Antibody substitutions against a Bacteroidales zinc finger

Our target is the zinc finger found in FPG and IleRS, from Bacteroidales: MTTTFENSKGYKVLTLSAAEIKVWVRAKVCDRCGRKISSSGFYVGAVNLMYCPDCYEEWHATAPEKQELQCPRENSHLAKANEYIAEGLSDIKSTKK

We start from this antibody Fv, its heavy chain (HC) and light chain (LC) each numbered sequentially: VH: EVQLVQSGPELKKPGASVKVSCKASGYDFTDYYINWVRQAPGQGLEWMGWIDTDDGELTYADDFKGRFVFSLDTSVSTAYLQISSLKAEDTAVYYCERFLGPENWGQGTLVTVSS VL: DIQVTQSPSSLSASVGDRVTITCITSTDPFFGVNWYQQKPGKVPKLLISGDFFLQPGVPSRFSGSGSGTDFTLTISSLQPEDVATYYCLQFEGFSQTFGQGTKVEIK

This is the structural model for those sequences.
């Protein structure tokens, strides 16, 4: 189950489970380091990027406070990401035999 | 040390086939995708596609659907690019790359197609 | 259908100059853009990932910026070893697209 939270710098983040990563519409890799993501992933709506846990921590440590940036697409990115995940999970249930 | 070592240069006639190998060492081969990238002489980089080294799932760029086939032999940590029905326009350096992370490009394989 | 256009296609500058290379994408990229350097006769090298993360070992004079469809690679003080062709790379859905490259030379 995806969980959306707001991190300490104000960014909205989706945490993806292993099952949700399997249905992620893009390749199952960290957008920063290219390592395959299998157990957990962090999608950051403001930047529209998927991170592995280590890269998320590095990004979070160096990112500016959100109020110092304009993030006009954050909510639309999160909505689209959730839509892709929900569609992917539905497709697995409908095709699994 | 992470390395991607490609097979040597190939000189082929039109209509022939070629198989380029890319042997990985120094890391867990199934942890990263392998990209294939083409560079014709004097030209820019062209993404050809990538392969999931764990289950073999493929994505080909539109211009490379058909005569270009990616494959793996995970028992020897090796990715392959096979090109069939070679044309003169296939003359290029072909790179394999461990996608993103610490820089890991193969040295490139020059394939020359001429009659 | 994704097009990635770099500008300029080539440039010549003096050591110490600030150099700016732009990458314009035909759609808003899902992953942002990566920046690669290819020195003459060498294999390409990743400089900056899509989150503007400078790769280990890359000099701090390199930086990336941008949003939407406009992205910039900046070299704050050009050095002789920076002579290369620079490429941006966009992810779009399940595919990748390189820009045509920008050749940087010293006057």
């Amino acid at each position: 189950m995806t969980t959306t939270f707001e991190n300490s710098k104000g960014y909205k983040v989706l945490t993806l489970s292993a099952a949700e990563i399997k249905v992620w519409v893009r390749a199952k890799v960290c957008d920063r380091c290219g390592r395959k993501i299998s157990s957990s992933g962090f999608y950051v709506g403001a930047v529209n990027l998927m991170y592995c846990p280590d890269c998320y921590e590095e990004w979070h440590a160096t990112a500016p406070e959100k109020q110092e940036l304009q993030c006009p697409r954050e909510n639309s990115h999160l909505a689209k990401a959730n839509e892709y995940i929900a569609e992917g999970l539905s497709d697995i249930k409908s095709t699994k035999k | 040390e992470v390395q991607l070592v490609q097979s040597g240069p190939e000189l082929k006639k039109p209509g022939a086939s070629v198989k380029v190998s890319c042997k990985a060492s120094g890391y867990d081969f199934t942890d990263y995708y392998i990209n294939w990238v083409r560079q014709a002489p004097g030209q820019g980089l062209e993404w050809m596609g990538w392969i999931d080294t764990d289950d073999g799932e493929l994505t080909y760029a539109d211009d490379f659907k058909g005569r270009f086939v990616f494959s793996l032999d995970t028992s020897v940590s090796t990715a392959y690019l096979q090109i069939s029905s070679l044309k003169a326009e296939d003359t290029a350096v072909y790179y394999c790359e461990r996608f993103l992370g610490p820089e890991n490009w193969g040295q490139g394989t020059l394939v020359t197609v001429s009659s | 259908d994704i097009q990635v256009t770099q500008s300029p296609s080539s440039l010549s500058a003096s050591v110490g100059d600030r150099v700016t290379i732009t990458c314009i994408t035909s759609t808003d990229p899902f992953f942002g853009v990566n920046w690669y350097q290819q020195k003459p006769g060498k294999v390409p090298k990743l400089l900056i990932s899509g989150d503007f993360f400078l790769q280990p070992g890359v000099p701090s004079r390199f930086s990336g910026s941008g949003s939407g469809t406009d992205f910039t690679l900046t070299i704050s003080s050009l050095q002789p070893e920076d002579v290369a062709t620079y490429y941006c790379l966009q992810f779009e859905g399940f595919s990748q697209t390189f820009g045509q490259g920008t050749k940087v030379e010293i006057k």

Every structure and every change in binding here comes from computation, not from measurement.

1. Predicted effect on affinity of HC Leu100Phe + LC Asp51Asn: essentially none. In CDR-H3, Leu100 rests against the target's Cys33 and Gly34, whereas phenylalanine settles on target Val29, apparently trading one contact for another. LC Asp51 only grazes target Leu49, so little is lost when asparagine drifts clear. The starting antibody remains our working design.

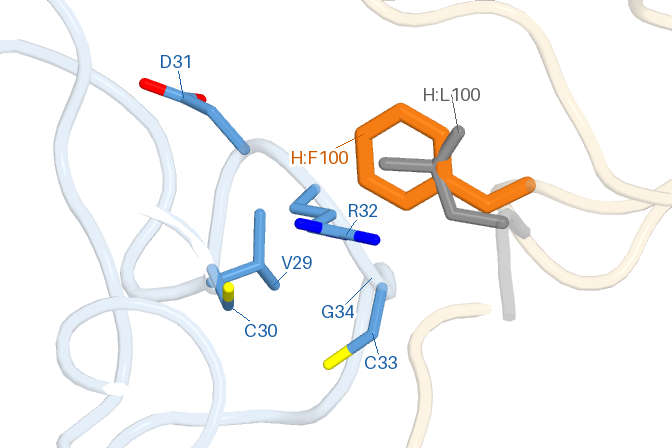
HC Leu100Phe beside target Val29, Cys33 and Gly34, with the old side chain gray, the new one orange and target residues blue. Dashes in these pictures mark polar contacts in a single prediction; a bond that most other predictions lack is treated as absent in the text.

2. HC Tyr33Lys + HC Thr53Leu, when placed in the working design, unfavorably shifts predicted binding. Tyr33 in CDR-H1 lies against the target's Val29 and Lys36, and Thr53 in CDR-H2 hydrogen-bonds to that same lysine. The variant has no reliable pose to inspect, but losing both the ring and the hydroxyl plausibly unsettles this site. We keep neither.

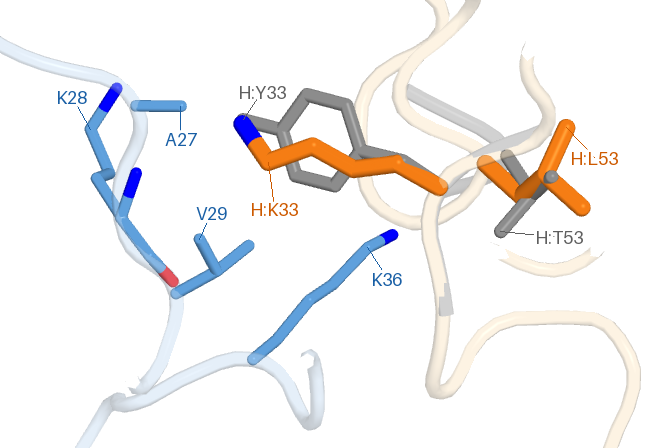
HC Tyr33Lys + HC Thr53Leu, laid onto the earlier pose, near target Val29 and Lys36.

3. Applied to the working design, HC Asp52Glu + LC Asp28Ile is predicted to disfavor binding. HC Asp52 forms a salt bridge with target Lys36, while LC Asp28 has no lasting partner. Glutamate keeps the charge but may be too long for that bridge. With the new pose uncertain, we cannot assign blame, and both aspartates stay.

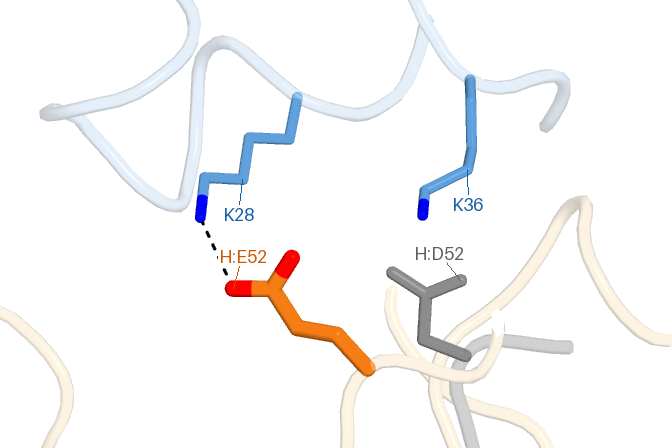
HC Asp52Glu with target Lys28 and Lys36.

4. Expected effect on affinity of HC Tyr33Glu + LC Pro29Leu: strongly detrimental. LC Pro29 makes no consistent contact, and no dependable pose emerges for the variant. An acid might seem a good partner for target Lys36, but it probably cannot replace the ring's packing on that residue and target Val29. We drop the pair.

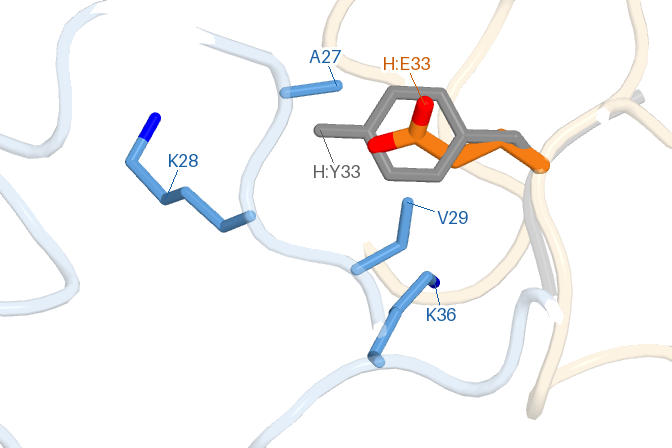
HC Tyr33Glu with target Ala27, Lys28, Val29 and Lys36.

5. LC Gly32Ile + LC Phe94Arg, once in the working design, shifts predicted binding very favorably. Glycine in CDR-L1 offers the target nothing steady, whereas isoleucine nestles against its Arg26, Asp31 and Leu49. In CDR-L3, Phe94 leans on target Val25; arginine instead lies along Arg26 and Ala27 and hydrogen-bonds to the Trp24 backbone. The added packing and bonding presumably outweigh its closeness to the target's positive Lys28. We cannot divide the credit, and both substitutions enter the working design.

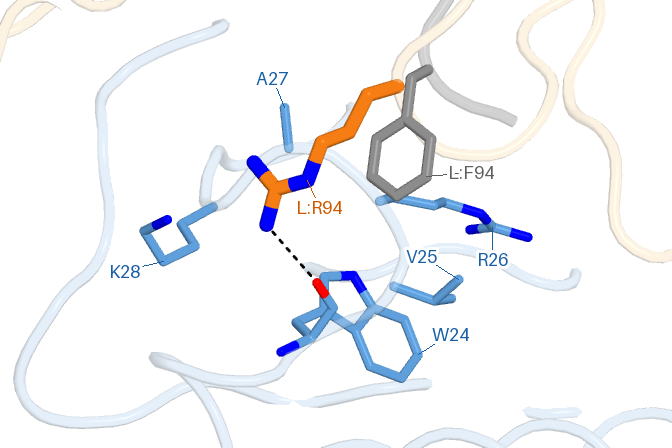
LC Phe94Arg beside the target stretch from Trp24 to Lys28.

6. Applied to the working design, HC Pro102Ser + LC Phe53Arg is about neutral for predicted binding. Neither residue at HC 102 holds on to the target. In CDR-L2, Phe53 lies against target Arg32, and arginine preserves that contact while bringing like charges together. Arginines can stack, which may explain the tolerance. We carry neither forward.

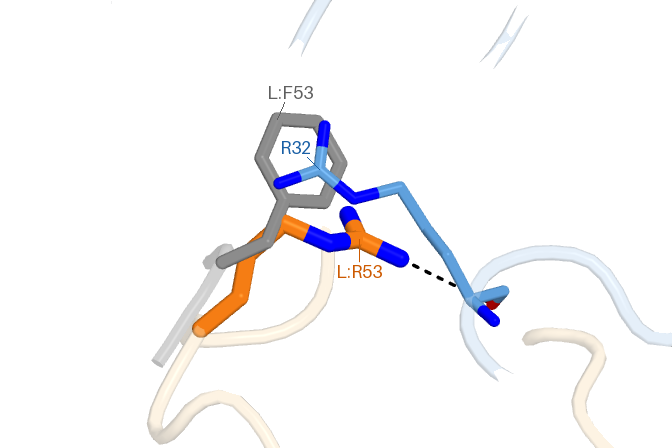
LC Phe53Arg next to target Arg32.

7. Effect on affinity of LC Pro29Asp + LC Phe53Arg: little or none expected. Pro29 now makes backbone hydrogen bonds to target Asn48 and His77. Aspartate exchanges these for a salt bridge to target Lys80, and neighboring LC Asp28 pairs with target Arg73. LC Arg53 again meets target Arg32. Gains and losses seem to cancel, and the working design stands.

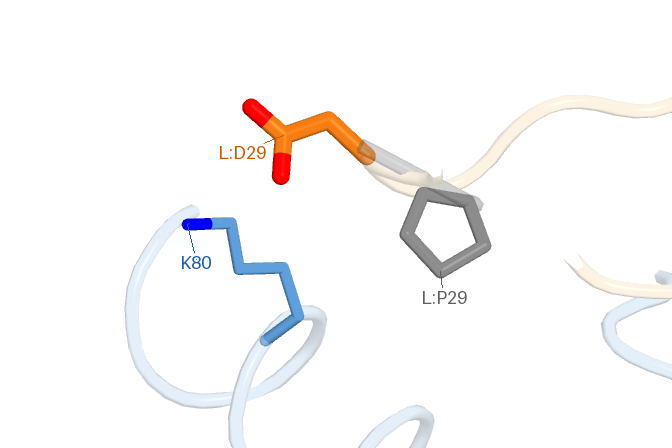
LC Pro29Asp near target Lys80, with the old binder laid onto the new pose.

8. HC Tyr33Asp + LC Phe30Ser, placed in the working design, shifts predicted binding sharply for the worse. Phe30 in CDR-L1 sits among the target's Trp24, Val25, Arg26, Tyr43, Lys80, Ala81 and Tyr84; serine merely brushes Lys80 and Tyr84. HC Asp33 forms salt bridges with target Lys28 and Lys36 but gives up the tyrosine's packing, and the pose moves. The new ion pairs appear to be poor compensation for the lost rings, which we retain.

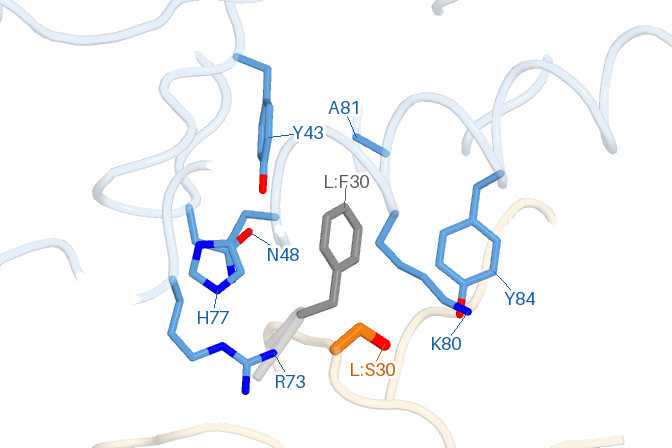
LC Phe30Ser among target Tyr43, Asn48, Lys80, Ala81 and Tyr84.

9. Applied to the working design, HC Tyr32Asn + LC Gly93Ala disfavors binding in the model. Tyr32 covers target Gly34 and Arg35, while asparagine offers just a hydrogen bond to the Gly34 backbone. Alanine improves on glycine's faint contact, touching target Arg26 and bonding backbone to backbone with Val25. However, the salt bridge from HC Glu57 to target Lys28 disappears. That and the missing ring may outweigh the gains, so we move on without either substitution.

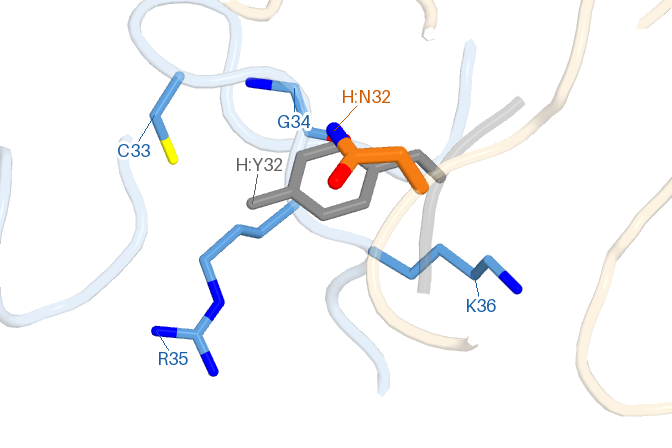
HC Tyr32Asn with target Gly34, Arg35 and Lys36.

10. Predicted effect on affinity of LC Pro29Asp + LC Phe31Asn: beneficial. Asp29 gives up proline's backbone bonds and only skims target Arg73, Ser76 and His77, while Asn31 keeps phenylalanine's backbone bond to target Asn48. These contacts hardly explain the gain. It may arise nearby, where LC Ser49 and Gly50 now bond to the backbone of target Arg32 and Asp31, although LC Asp51 loses its salt bridge to Arg32. Both substitutions join the working design.

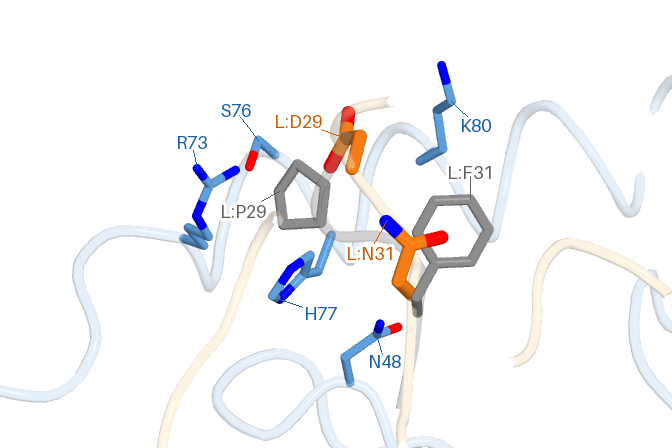
LC Pro29Asp + LC Phe31Asn with target Asn48, Arg73, Ser76 and His77.

11. HC Tyr32Leu + HC Phe99Ser, when placed in the working design, shifts predicted binding very unfavorably. Leucine leaves the tyrosine's place over target Gly34 and Arg35 and scarcely reaches Lys36. Serine keeps only a trace of Phe99's contact with target Val29. This second poor result without Tyr32 suggests that its flat ring matters, though the pairing prevents certainty. Neither substitution is kept.

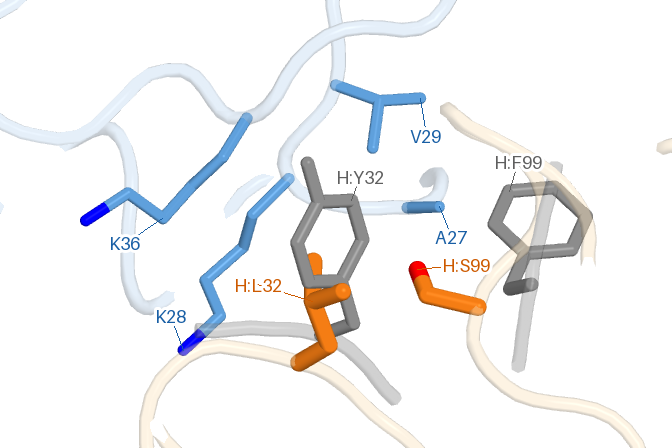
HC Tyr32Leu + HC Phe99Ser near target Val29 and Lys36, with the old binder laid onto the new pose.

12. Applied to the working design, HC Tyr32Glu + LC Asn31Leu strongly disfavors predicted binding. Glutamate also abandons target Gly34 and Arg35, and next door, HC Asp31 loses its salt bridge to Arg35 and its backbone bond with target Lys36. LC Leu31 lacks asparagine's backbone bond to target Asn48. Tyr32 may help position its neighbor, a job an extra charge does not seem to do. We discard both.

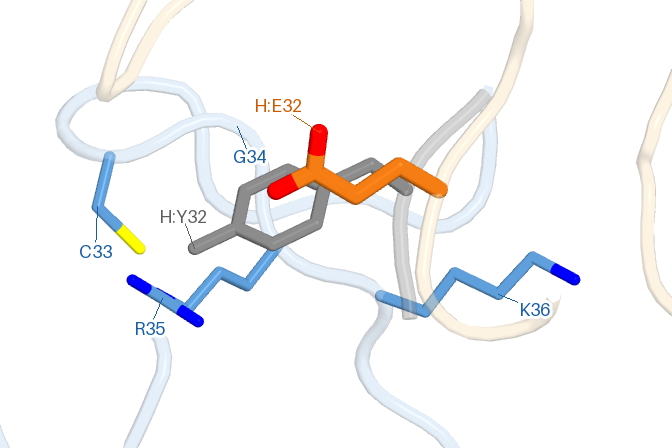
HC Tyr32Glu with target Gly34, Arg35 and Lys36.

13. Effect on affinity of LC Phe30Met + LC Phe52Asn: next to none expected. Methionine retains most of Phe30's packing, including target Trp24, Tyr43 and Tyr84, and its backbone bonds to target Arg26 and Asn48. This pocket seems to need hydrophobic bulk more than aromaticity. Asn52 lets go of target Val47 and Leu49, while LC Asp51 recovers its salt bridge to target Arg32. The working design is unchanged.

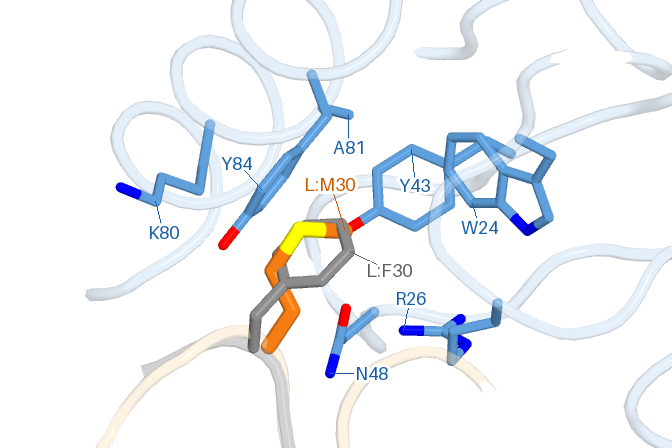
LC Phe30Met among target Trp24, Tyr43, Lys80, Ala81 and Tyr84.

14. LC Ile32Gln + LC Gly93Trp, introduced into the working design, shifts predicted binding steeply downward. Glutamine still touches target Arg26 and hydrogen-bonds to Asp31, but loses isoleucine's packing on Asn48 and Leu49. Tryptophan reaches the target's Tyr84, Glu87 and Gly88, yet LC Ser49 and Gly50 lose their bonds to the target backbone. Either a polar group at LC 32 or crowding at LC 93 could be responsible, and we take neither.

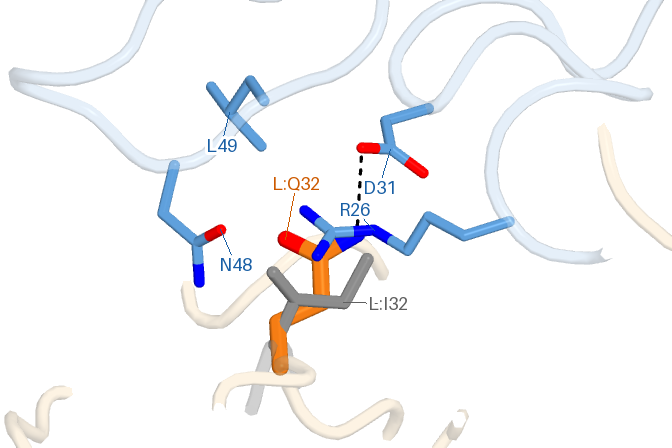
LC Ile32Gln with target Arg26, Asp31, Asn48 and Leu49.

15. Applied to the working design, HC Trp50Phe + LC Phe30Ala heavily disfavors binding in the model. The smaller ring at HC 50 all but loses contact with target Ala27. Alanine at LC 30 touches only target Lys80, vacating the pocket, and LC Arg94 loses its bond to the target's Trp24 backbone. Read alongside serine and methionine, this points to a need for size at LC 30. Both original residues stay.

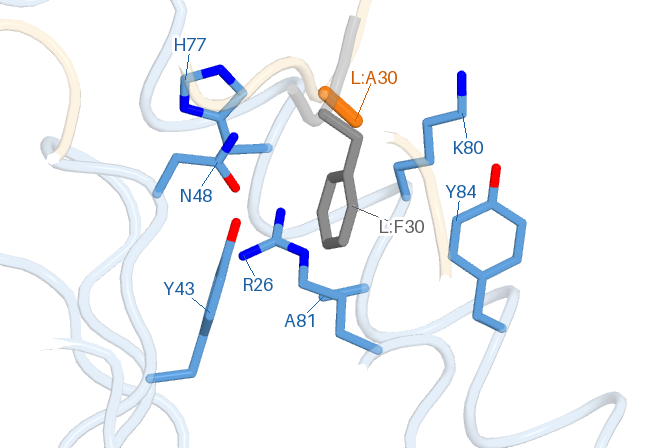
LC Phe30Ala among target Arg26, Tyr43, Lys80, Ala81 and Tyr84.

16. Predicted effect on affinity of HC Phe99Gly + LC Ser49Asn: beneficial. Glycine gives up contact with target Val29, and asparagine, a framework residue, keeps serine's hydrogen bond to the target's Arg32 backbone. Around them, HC Leu100 gains packing on Arg32, and LC Asp51 regains its salt bridge there, though LC Phe52 leaves target Val47 and Leu49. Perhaps the loops settle better around that arginine. Phe99 looks dispensable, which strengthens the case against HC Tyr32Leu in variant 11. We adopt both substitutions.

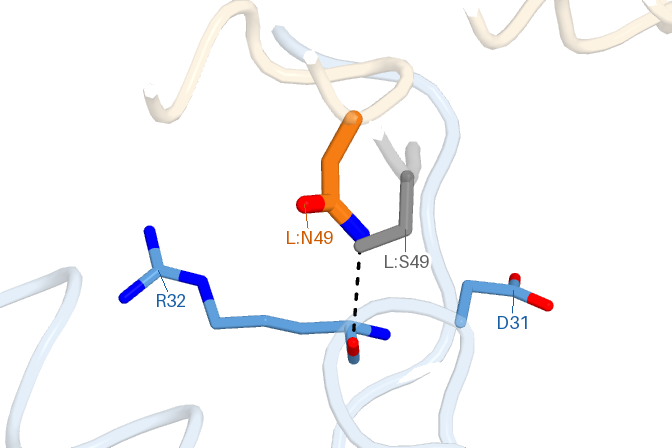
LC Ser49Asn with target Asp31 and Arg32.

17. HC Trp50Leu + HC Gly101Asn, when placed in the working design, unfavorably shifts predicted binding. Leucine loses the tryptophan's contact with target Ala27, while asparagine, like glycine, only grazes target Arg32 and Cys33. LC Arg94 also slips off target Arg26. As with phenylalanine, a smaller residue at HC 50 may simply fall short. We keep the working design.

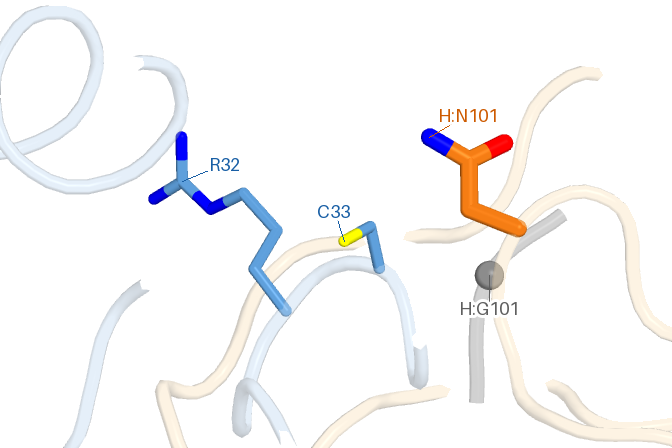
HC Gly101Asn beside target Arg32 and Cys33.

The best design overall is variant 16, carrying HC Phe99Gly + LC Pro29Asp + LC Phe31Asn + LC Gly32Ile + LC Ser49Asn + LC Phe94Arg. It is predicted to bind far better than the starting antibody, with a confidently modelled interface: VH: EVQLVQSGPELKKPGASVKVSCKASGYDFTDYYINWVRQAPGQGLEWMGWIDTDDGELTYADDFKGRFVFSLDTSVSTAYLQISSLKAEDTAVYYCERGLGPENWGQGTLVTVSS VL: DIQVTQSPSSLSASVGDRVTITCITSTDDFNIVNWYQQKPGKVPKLLINGDFFLQPGVPSRFSGSGSGTDFTLTISSLQPEDVATYYCLQFEGRSQTFGQGTKVEIK

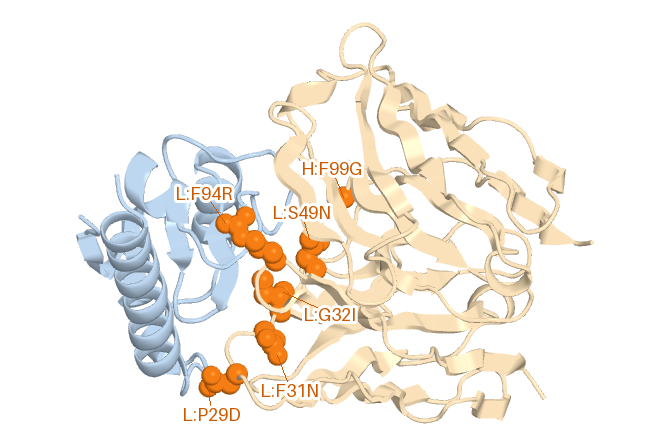
The final complex, with the target pale blue, the binder pale orange and side chains that differ from the start as orange spheres.

So what does this target want? Since substitutions come in pairs, our conclusions about single positions are inferences. The predictions favor a large hydrophobic residue at LC 30, phenylalanine or methionine, in the pocket lined by target Trp24, Tyr43 and Tyr84. They favor isoleucine at LC 32 against target Leu49, together with arginine at LC 94 reaching the Trp24 backbone. On the heavy chain, they favor the rings of Tyr32, Tyr33 and Trp50, spread along the target loop from Ala27 to Lys36.

Around this core, the favored design meets positive charges with acids: HC Asp31 at target Arg35, HC Asp52 and Asp54 at Lys36, HC Glu57 at Lys28, LC Asp29 at Arg73, and LC Asp51 at Arg32. It also accommodates asparagine at LC 31 and 49, and glycine at HC 99.

The predictions argue against shrinking LC 30 or HC 50 and, more tentatively, against enlarging LC Gly93 or lengthening HC Asp52. Above all, they favor keeping the HC tyrosines rather than trading them for charges, even when a new salt bridge is on offer.